# Designing a nanobody against TsaE

The target is the tRNA threonylcarbamoyladenosine biosynthesis protein TsaE from Bacillota.

Target sequence: MRTVRIRNERETGEFGRQLAEQLNPGDIVALVGDLGTGKTTLTRAIARGLGVTEPVTSPTFTIVKEYRSGRIPLFHFDVYRLKDGEELLETGAQEYFDAGGVCVIEWADQIAELLPDETKVIFISYGEQEGERICQCTF

Starting nanobody, numbered sequentially along the chain: EVQLVESGGGLVQPGRSLTLSCAASGSTSSLLAAGWYRQAPGKQRELVAAILNGNTAYADSVKGRFTISRDNAKNSIYLQMNSLRPEDTALYYCARWDSGNGGKPYWGQGTQVTVSS

A model of the two together, with the target as the first chain:
């Protein structure tokens, strides 16, 4: 478990790159934090670190989007609109958890009951100084 | 609909322990995604301890001293605070993450912890 202090978007990019180097097929990364804490920015940084070449956008309406241009398939979830894990199951999107790629889940708190024990969790909060974010990682 | 009520705060001497409790009511929602924040005078609210299902994380300043836990049967979370220091003095808030609340957590009213000789 560790804490990472991020002072600006450049440092978000570096953290995402470092995270991407640690990721293996089957990994699930859960991002938890209030609106505006930078979950999507961190997701883009991870995707770039995996070598994803297309623009990464949050799939708010489609729940999950696949990116296969990097070295590992990236399955990017945005579960903001879901009430709970049962709604995710109704879409079938949880099948991506076992599809041999990396899942990055924004708003993972909404589906907490479905997350495996081995899930890599990052809690993102505001730091003391303007623009600062604190990432508290379970890994 | 979701209501969070903190308890267990108080005045304690440095080096002592306290246990904070947070009970959720008014909803069947579990505290699977919840945390403890604190706010000292003149400072921004900071996340001190968090839990997502079985995964926990802590602020560096409290690692090894504070432990978050959850009791699903009582729909409650706890913060065990050991080896308290004067800099732990703050108003402690329970929070539950829920995107259905406009991307903002549900908050309790807070319970004061004061660590002083």

All structures and binding outcomes here are computational estimates, and none has been measured.

## The CDR3 loop and its neighbours

Problem 1. The binder's S99 lies against target Y80, W107 and Q110, hydrogen bonding to Q110 and the Y80 backbone. Is the S99V variant predicted to bind worse than the starting design, our initial baseline?

Solution. Yes, it is predicted to be far worse. Valine still touches Y80 and Q110, but loses the hydrogen bonds and the W107 contact. This polar site probably needs serine's small size and hydroxyl. The baseline stands.

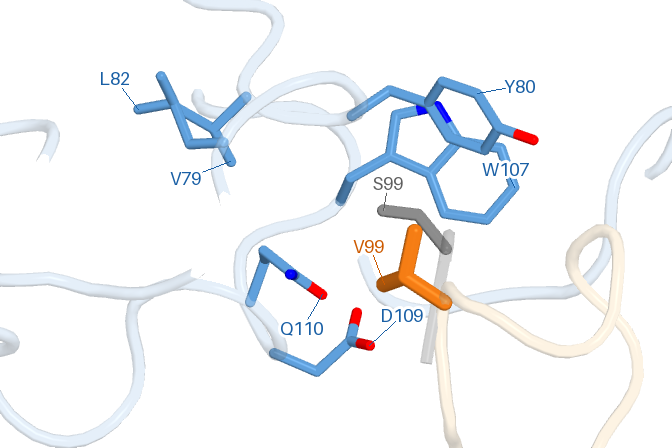
S99V near target Y80, W107 and Q110, with the old side chain gray, the new one orange and target residues blue. These views use one predicted model apiece and draw its polar contacts as dashes; the discussion ignores those that don't recur across predictions.

Problem 2. Binder G102 grazes target L35 and Y80, while binder G103 forms a backbone-to-backbone hydrogen bond with L35. With G102Y/G103R, is predicted binding tightened or loosened?

Solution. Greatly loosened, by the look of it, so both glycines stay. R103 finds no steady partner, and binder S99 loses its hold on Y80. The glycines may permit a turn that larger residues distort, though either mutation could be responsible.

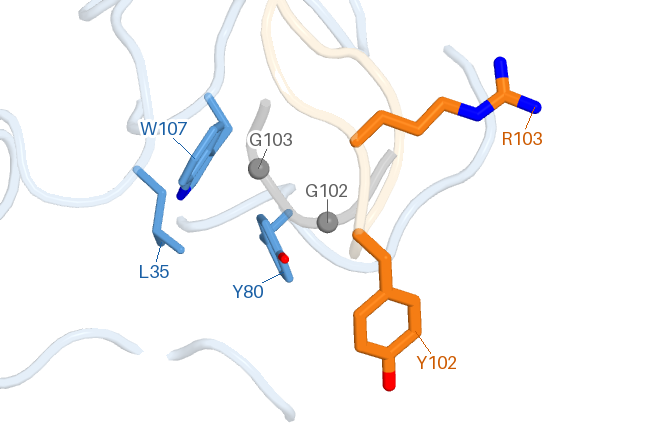
G102Y/G103R with target L35, Y80 and W107.

Problem 3. In the binder's CDR2, N53 hydrogen bonds to the backbone of target A112. In CDR3, W97 rests on target V32, D109 and F123. Does N53Y/W97Y weaken modelled binding?

Solution. Yes, severely, and the pair is dropped. Y53 touches target A112 and E113 without the hydrogen bond, and Y97 no longer reaches D109. Binder S99 also trades its Y80 bond for bonding to D109. A disturbed polar network may explain the loss, but the mutations' shares are unknown.

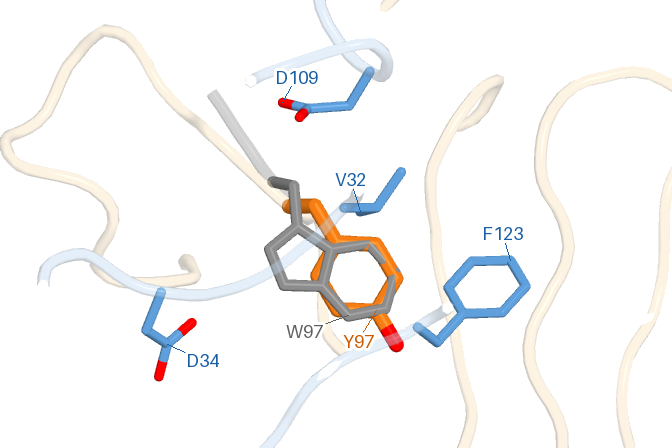
W97Y with target V32, D34, D109 and F123.

Problem 4. Binder L52 nestles among target D109, A112, L115, V121 and F123, and binder N55 also touches V121. Is binding expected to be worse or better with L52T/N55A?

Solution. Far worse in the prediction, leaving the baseline unchanged. The variant cannot be placed reliably on the target, so its contacts are unknown. Shorter, more polar threonine plausibly fails to cover this largely hydrophobic patch, although N55A may contribute.

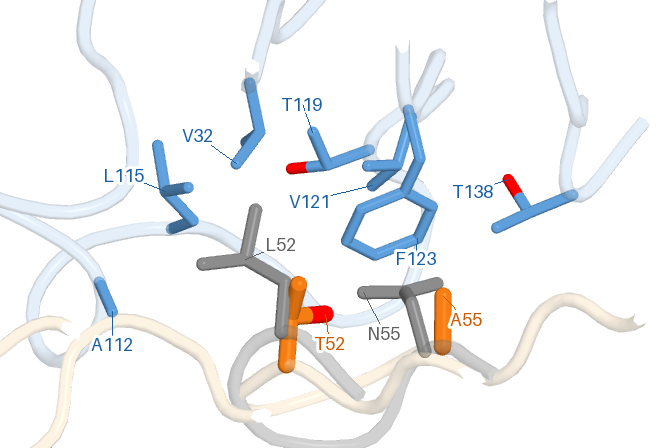
L52T/N55A laid onto the earlier design's pose, with target A112, L115, V121 and F123.

Problem 5. Binder W97 contacts target V32, D109 and F123, while its neighbour D98 only brushes target D109 and Q110. Compare W97F/D98S with the baseline: which is predicted to bind more tightly?

Solution. The W97F/D98S variant, which becomes the baseline. F97 keeps tryptophan's partners, and the S98 backbone hydrogen bonds to D109. A smaller aromatic ring seems sufficient, and removing a negative charge beside D109 may let the loop settle closer. Neither mutation can be credited alone.

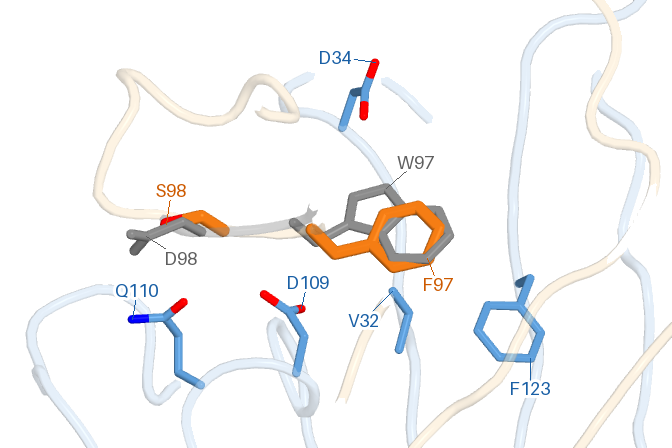
W97F/D98S with target V32, D109, Q110 and F123.

Problem 6. T28, in the binder's CDR1, has no lasting target contact, whereas binder S98 now bonds to target D109. Is the T28I/S98D variant computed to bind worse than the baseline?

Solution. Yes, much worse, so T28 and S98 stay. D98 loses the backbone bond to D109, and binder S99 loses its bond to target Y80. Since I28 remains out of contact, repulsion between the aspartates is the likelier cause, though an effect of T28I is not excluded.

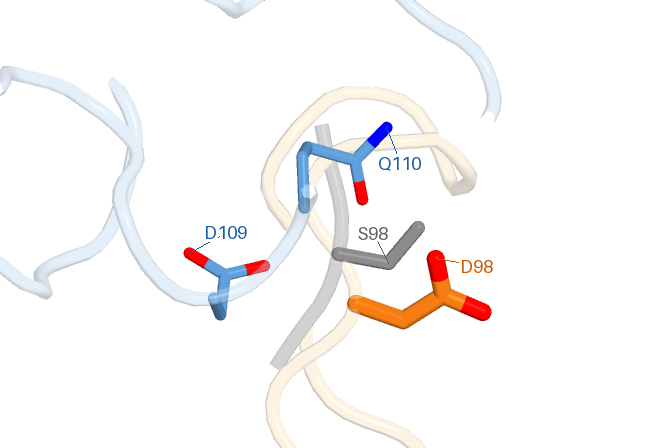
S98D with target D109 and Q110.

Problem 7. P105, late in the binder's CDR3, leans on target D34. With P105M, is modelled binding tightened or loosened?

Solution. Sharply loosened, it appears, and proline is retained. Methionine still touches D34, but binder S99 again loses its bond to the backbone of target Y80. Proline's rigid ring probably shapes the loop, supporting contacts several residues away.

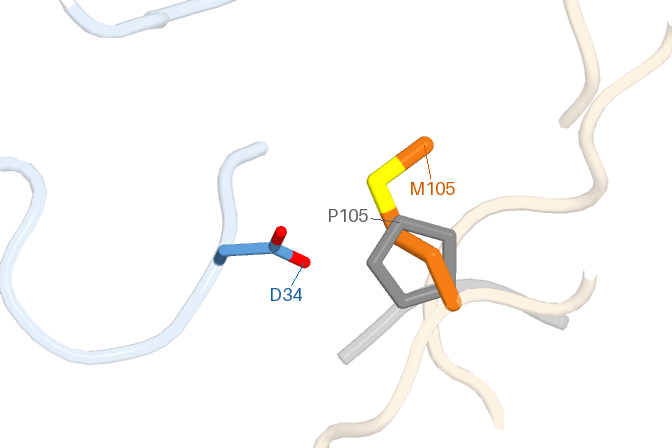
P105M with target D34.

Problem 8. Binder S30, in CDR1, makes no steady contact, and binder G100 just skims target Q110. Does S30N/G100R weaken predicted binding?

Solution. No, it strengthens it, and both mutations join the baseline. N30 remains unengaged, while R100 makes only glancing contact with target R81, L82, K83 and Q110. These contacts do not explain the gain.

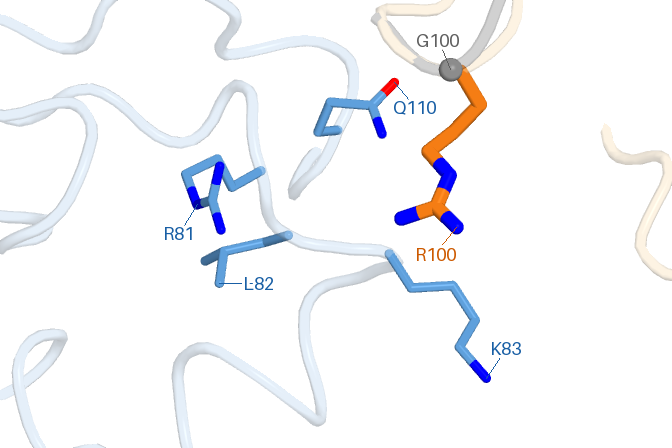
G100R with target R81, L82, K83 and Q110.

Problem 9. Binder A33, in CDR1, sits against target D109, and binder S99 hydrogen bonds to target Y80 and Q110. Is computed binding worse or better with A33Y/S99W?

Solution. Much worse, so neither is kept. Y33 extends to target A112 and L115, and W99 touches target W107, D109 and Q110, but serine's hydrogen bonds vanish and the nanobody shifts position. The large rings probably do not fit the original arrangement.

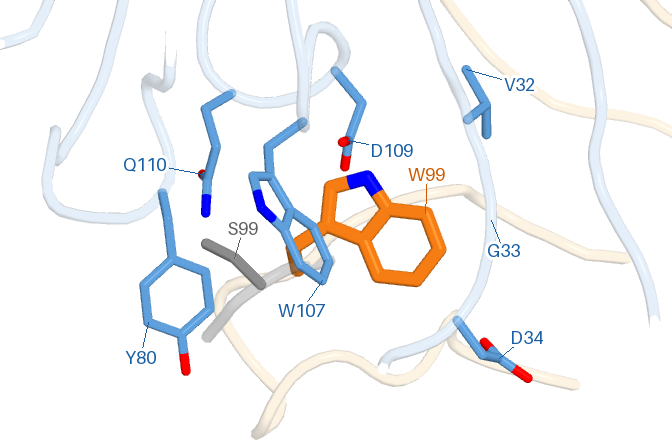
S99W with target Y80, W107, D109 and Q110.

## CDR2 and CDR1 along target residues 109 to 117

Problem 10. G54, in the binder's CDR2, has no consistent partner on the target. Between the G54V variant and the baseline, which is expected to bind more tightly?

Solution. The G54V variant, and it is carried forward. Valine rests against target D117, and binder N55 gains a hydrogen bond to that residue's backbone. Binder S98 also gains one to target Q110, although bonds to the backbones of target L115 and M1 are lost. A side chain here likely helps seat CDR2 against the D117 loop.

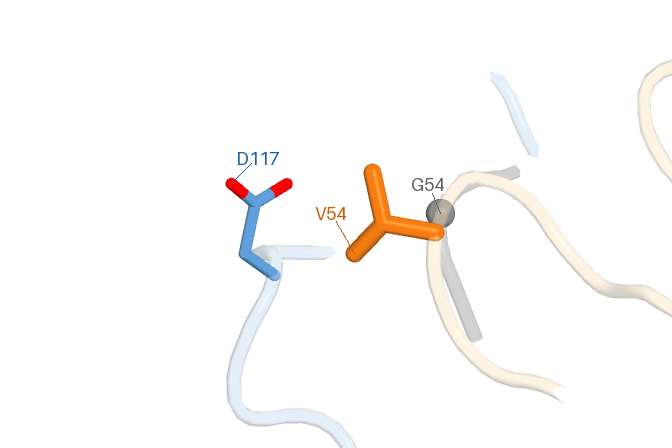
G54V with target D117.

Problem 11. Binder L32, in CDR1, lies on the target's helical A112 and E113, while binder F97 covers target V32, D109 and F123. Is the L32K/F97L variant predicted to bind worse than the baseline?

Solution. Yes, by a wide margin, and it is set aside. K32 leaves leucine's partners to touch D109 and bond to the backbone of target Q110. L97 retains only F123. New polar contacts apparently cannot repay the lost packing, though the trial does not separate the two sites.

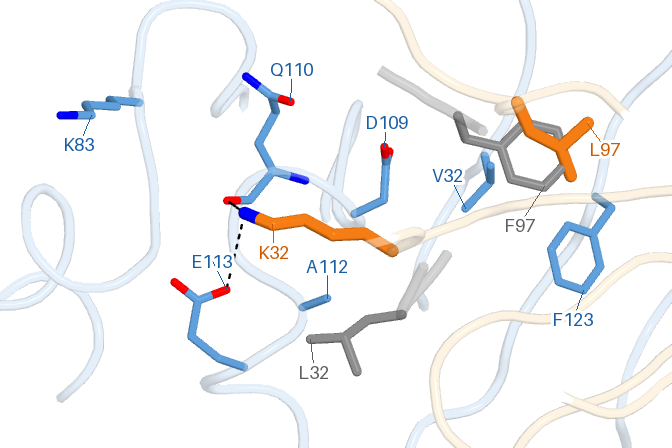
L32K/F97L with target V32, D109, Q110, A112, E113 and F123.

Problem 12. Binder L32 spans target A112 and E113 in the baseline. With L32P alone, is predicted binding tightened or loosened?

Solution. Greatly loosened, it seems, so leucine stays. Proline reaches only A112, and binder F97 and S98 lose their interactions with target D109. Leucine's reach and ordinary backbone may both cover the helix and help position CDR3.

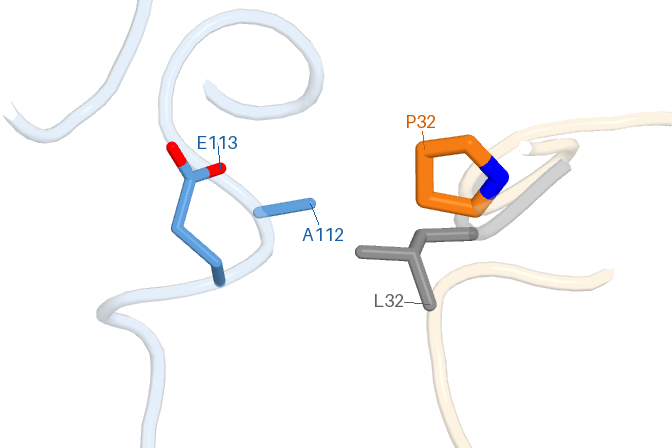
L32P with target A112 and E113.

## The CDR2 turn

Problem 13. Binder V54 touches the acidic target residue D117. Does V54K weaken modelled binding?

Solution. No, it looks about the same, and the baseline keeps valine. Lysine preserves the contact and adds a salt bridge to D117. The cost of ordering a flexible side chain and stripping water from the charges may cancel that attraction.

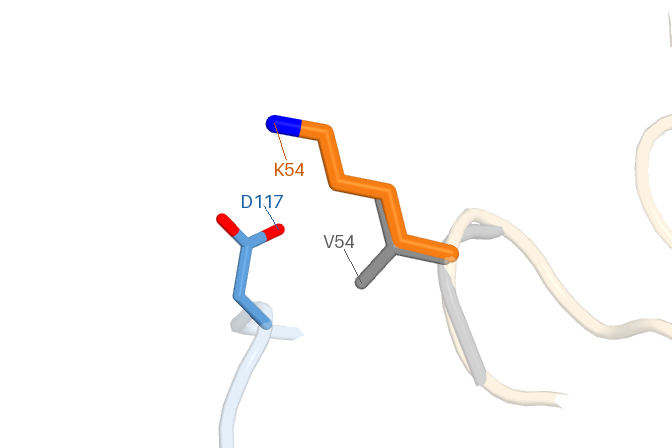
V54K with target D117.

Problem 14. Binder V54 meets target D117, while binder N55 bonds to the D117 backbone and touches target V121 and T138. Is predicted binding worse or better with V54G/N55G?

Solution. Worse, and the baseline holds. Both glycines merely graze D117, and the turn loses its contacts with V121 and T138. Undoing G54V probably accounts for at least part of the decline, so the separate cost of N55G is unclear.

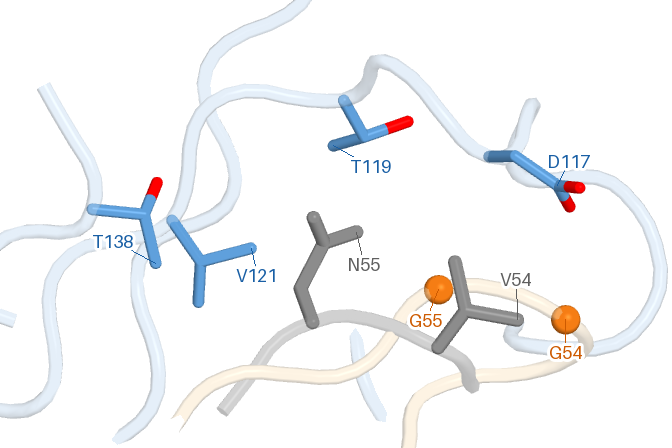
V54G/N55G with target D117, T119, V121 and T138.

Problem 15. Binder N55 engages target D117, V121 and T138, and binder S98 hydrogen bonds to target D109 and Q110. Compare N55S/S98E with the baseline: which is computed to bind more tightly?

Solution. The baseline does, and it is retained. S55 still touches V121 and T138 but loses the D117 bond, and binder N53 switches its hydrogen bond from the backbone of target A112 to that of L115. E98 keeps serine's bonding partners while returning a negative charge near D109. Either the shorter reach at 55 or the charge at 98 could explain the decline.

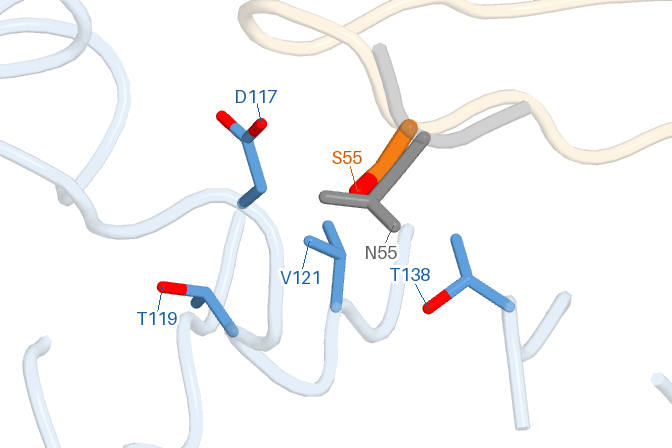
N55S with target D117, T119, V121 and T138.

## The whole interface

The best design comes from trial 10 and carries S30N/G54V/W97F/D98S/G100R. It is predicted to bind far better than the start, with a confidently modelled interface.

Final sequence: EVQLVESGGGLVQPGRSLTLSCAASGSTSNLLAAGWYRQAPGKQRELVAAILNVNTAYADSVKGRFTISRDNAKNSIYLQMNSLRPEDTALYYCARFSSRNGGKPYWGQGTQVTVSS

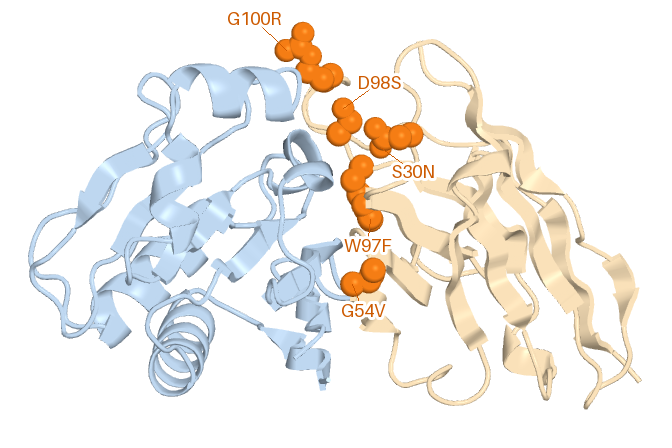
The final complex, with the target pale blue, the binder pale orange and side chains that differ from the start as orange spheres.

The predictions favor hydrophobic cover for the target's V32, A112, L115, V121 and F123, supplied by binder L32, L52 and F97. Around this core, they favor compact polar binder residues: N53 and N55 bond to the backbones of target A112 and D117, S98 to target D109 and Q110, and S99 to Q110 and the backbone of target Y80. That Y80 bond disappears in many of the poorest variants. Binder position 54 benefits from a side chain that reaches D117, with valine and lysine serving about equally. N30 and R100 help as a pair, for reasons that remain unclear.

The predictions also favor keeping the binder's G102, G103 and P105, which probably shape CDR3. They argue against valine at 99 and proline at 32. Less certainly, because the mutations come in pairs, they discourage bulky rings at 33 and 99, shorter side chains at 52 and 55, tyrosine or leucine at 97, and an acidic residue at 98 beside the target's D109.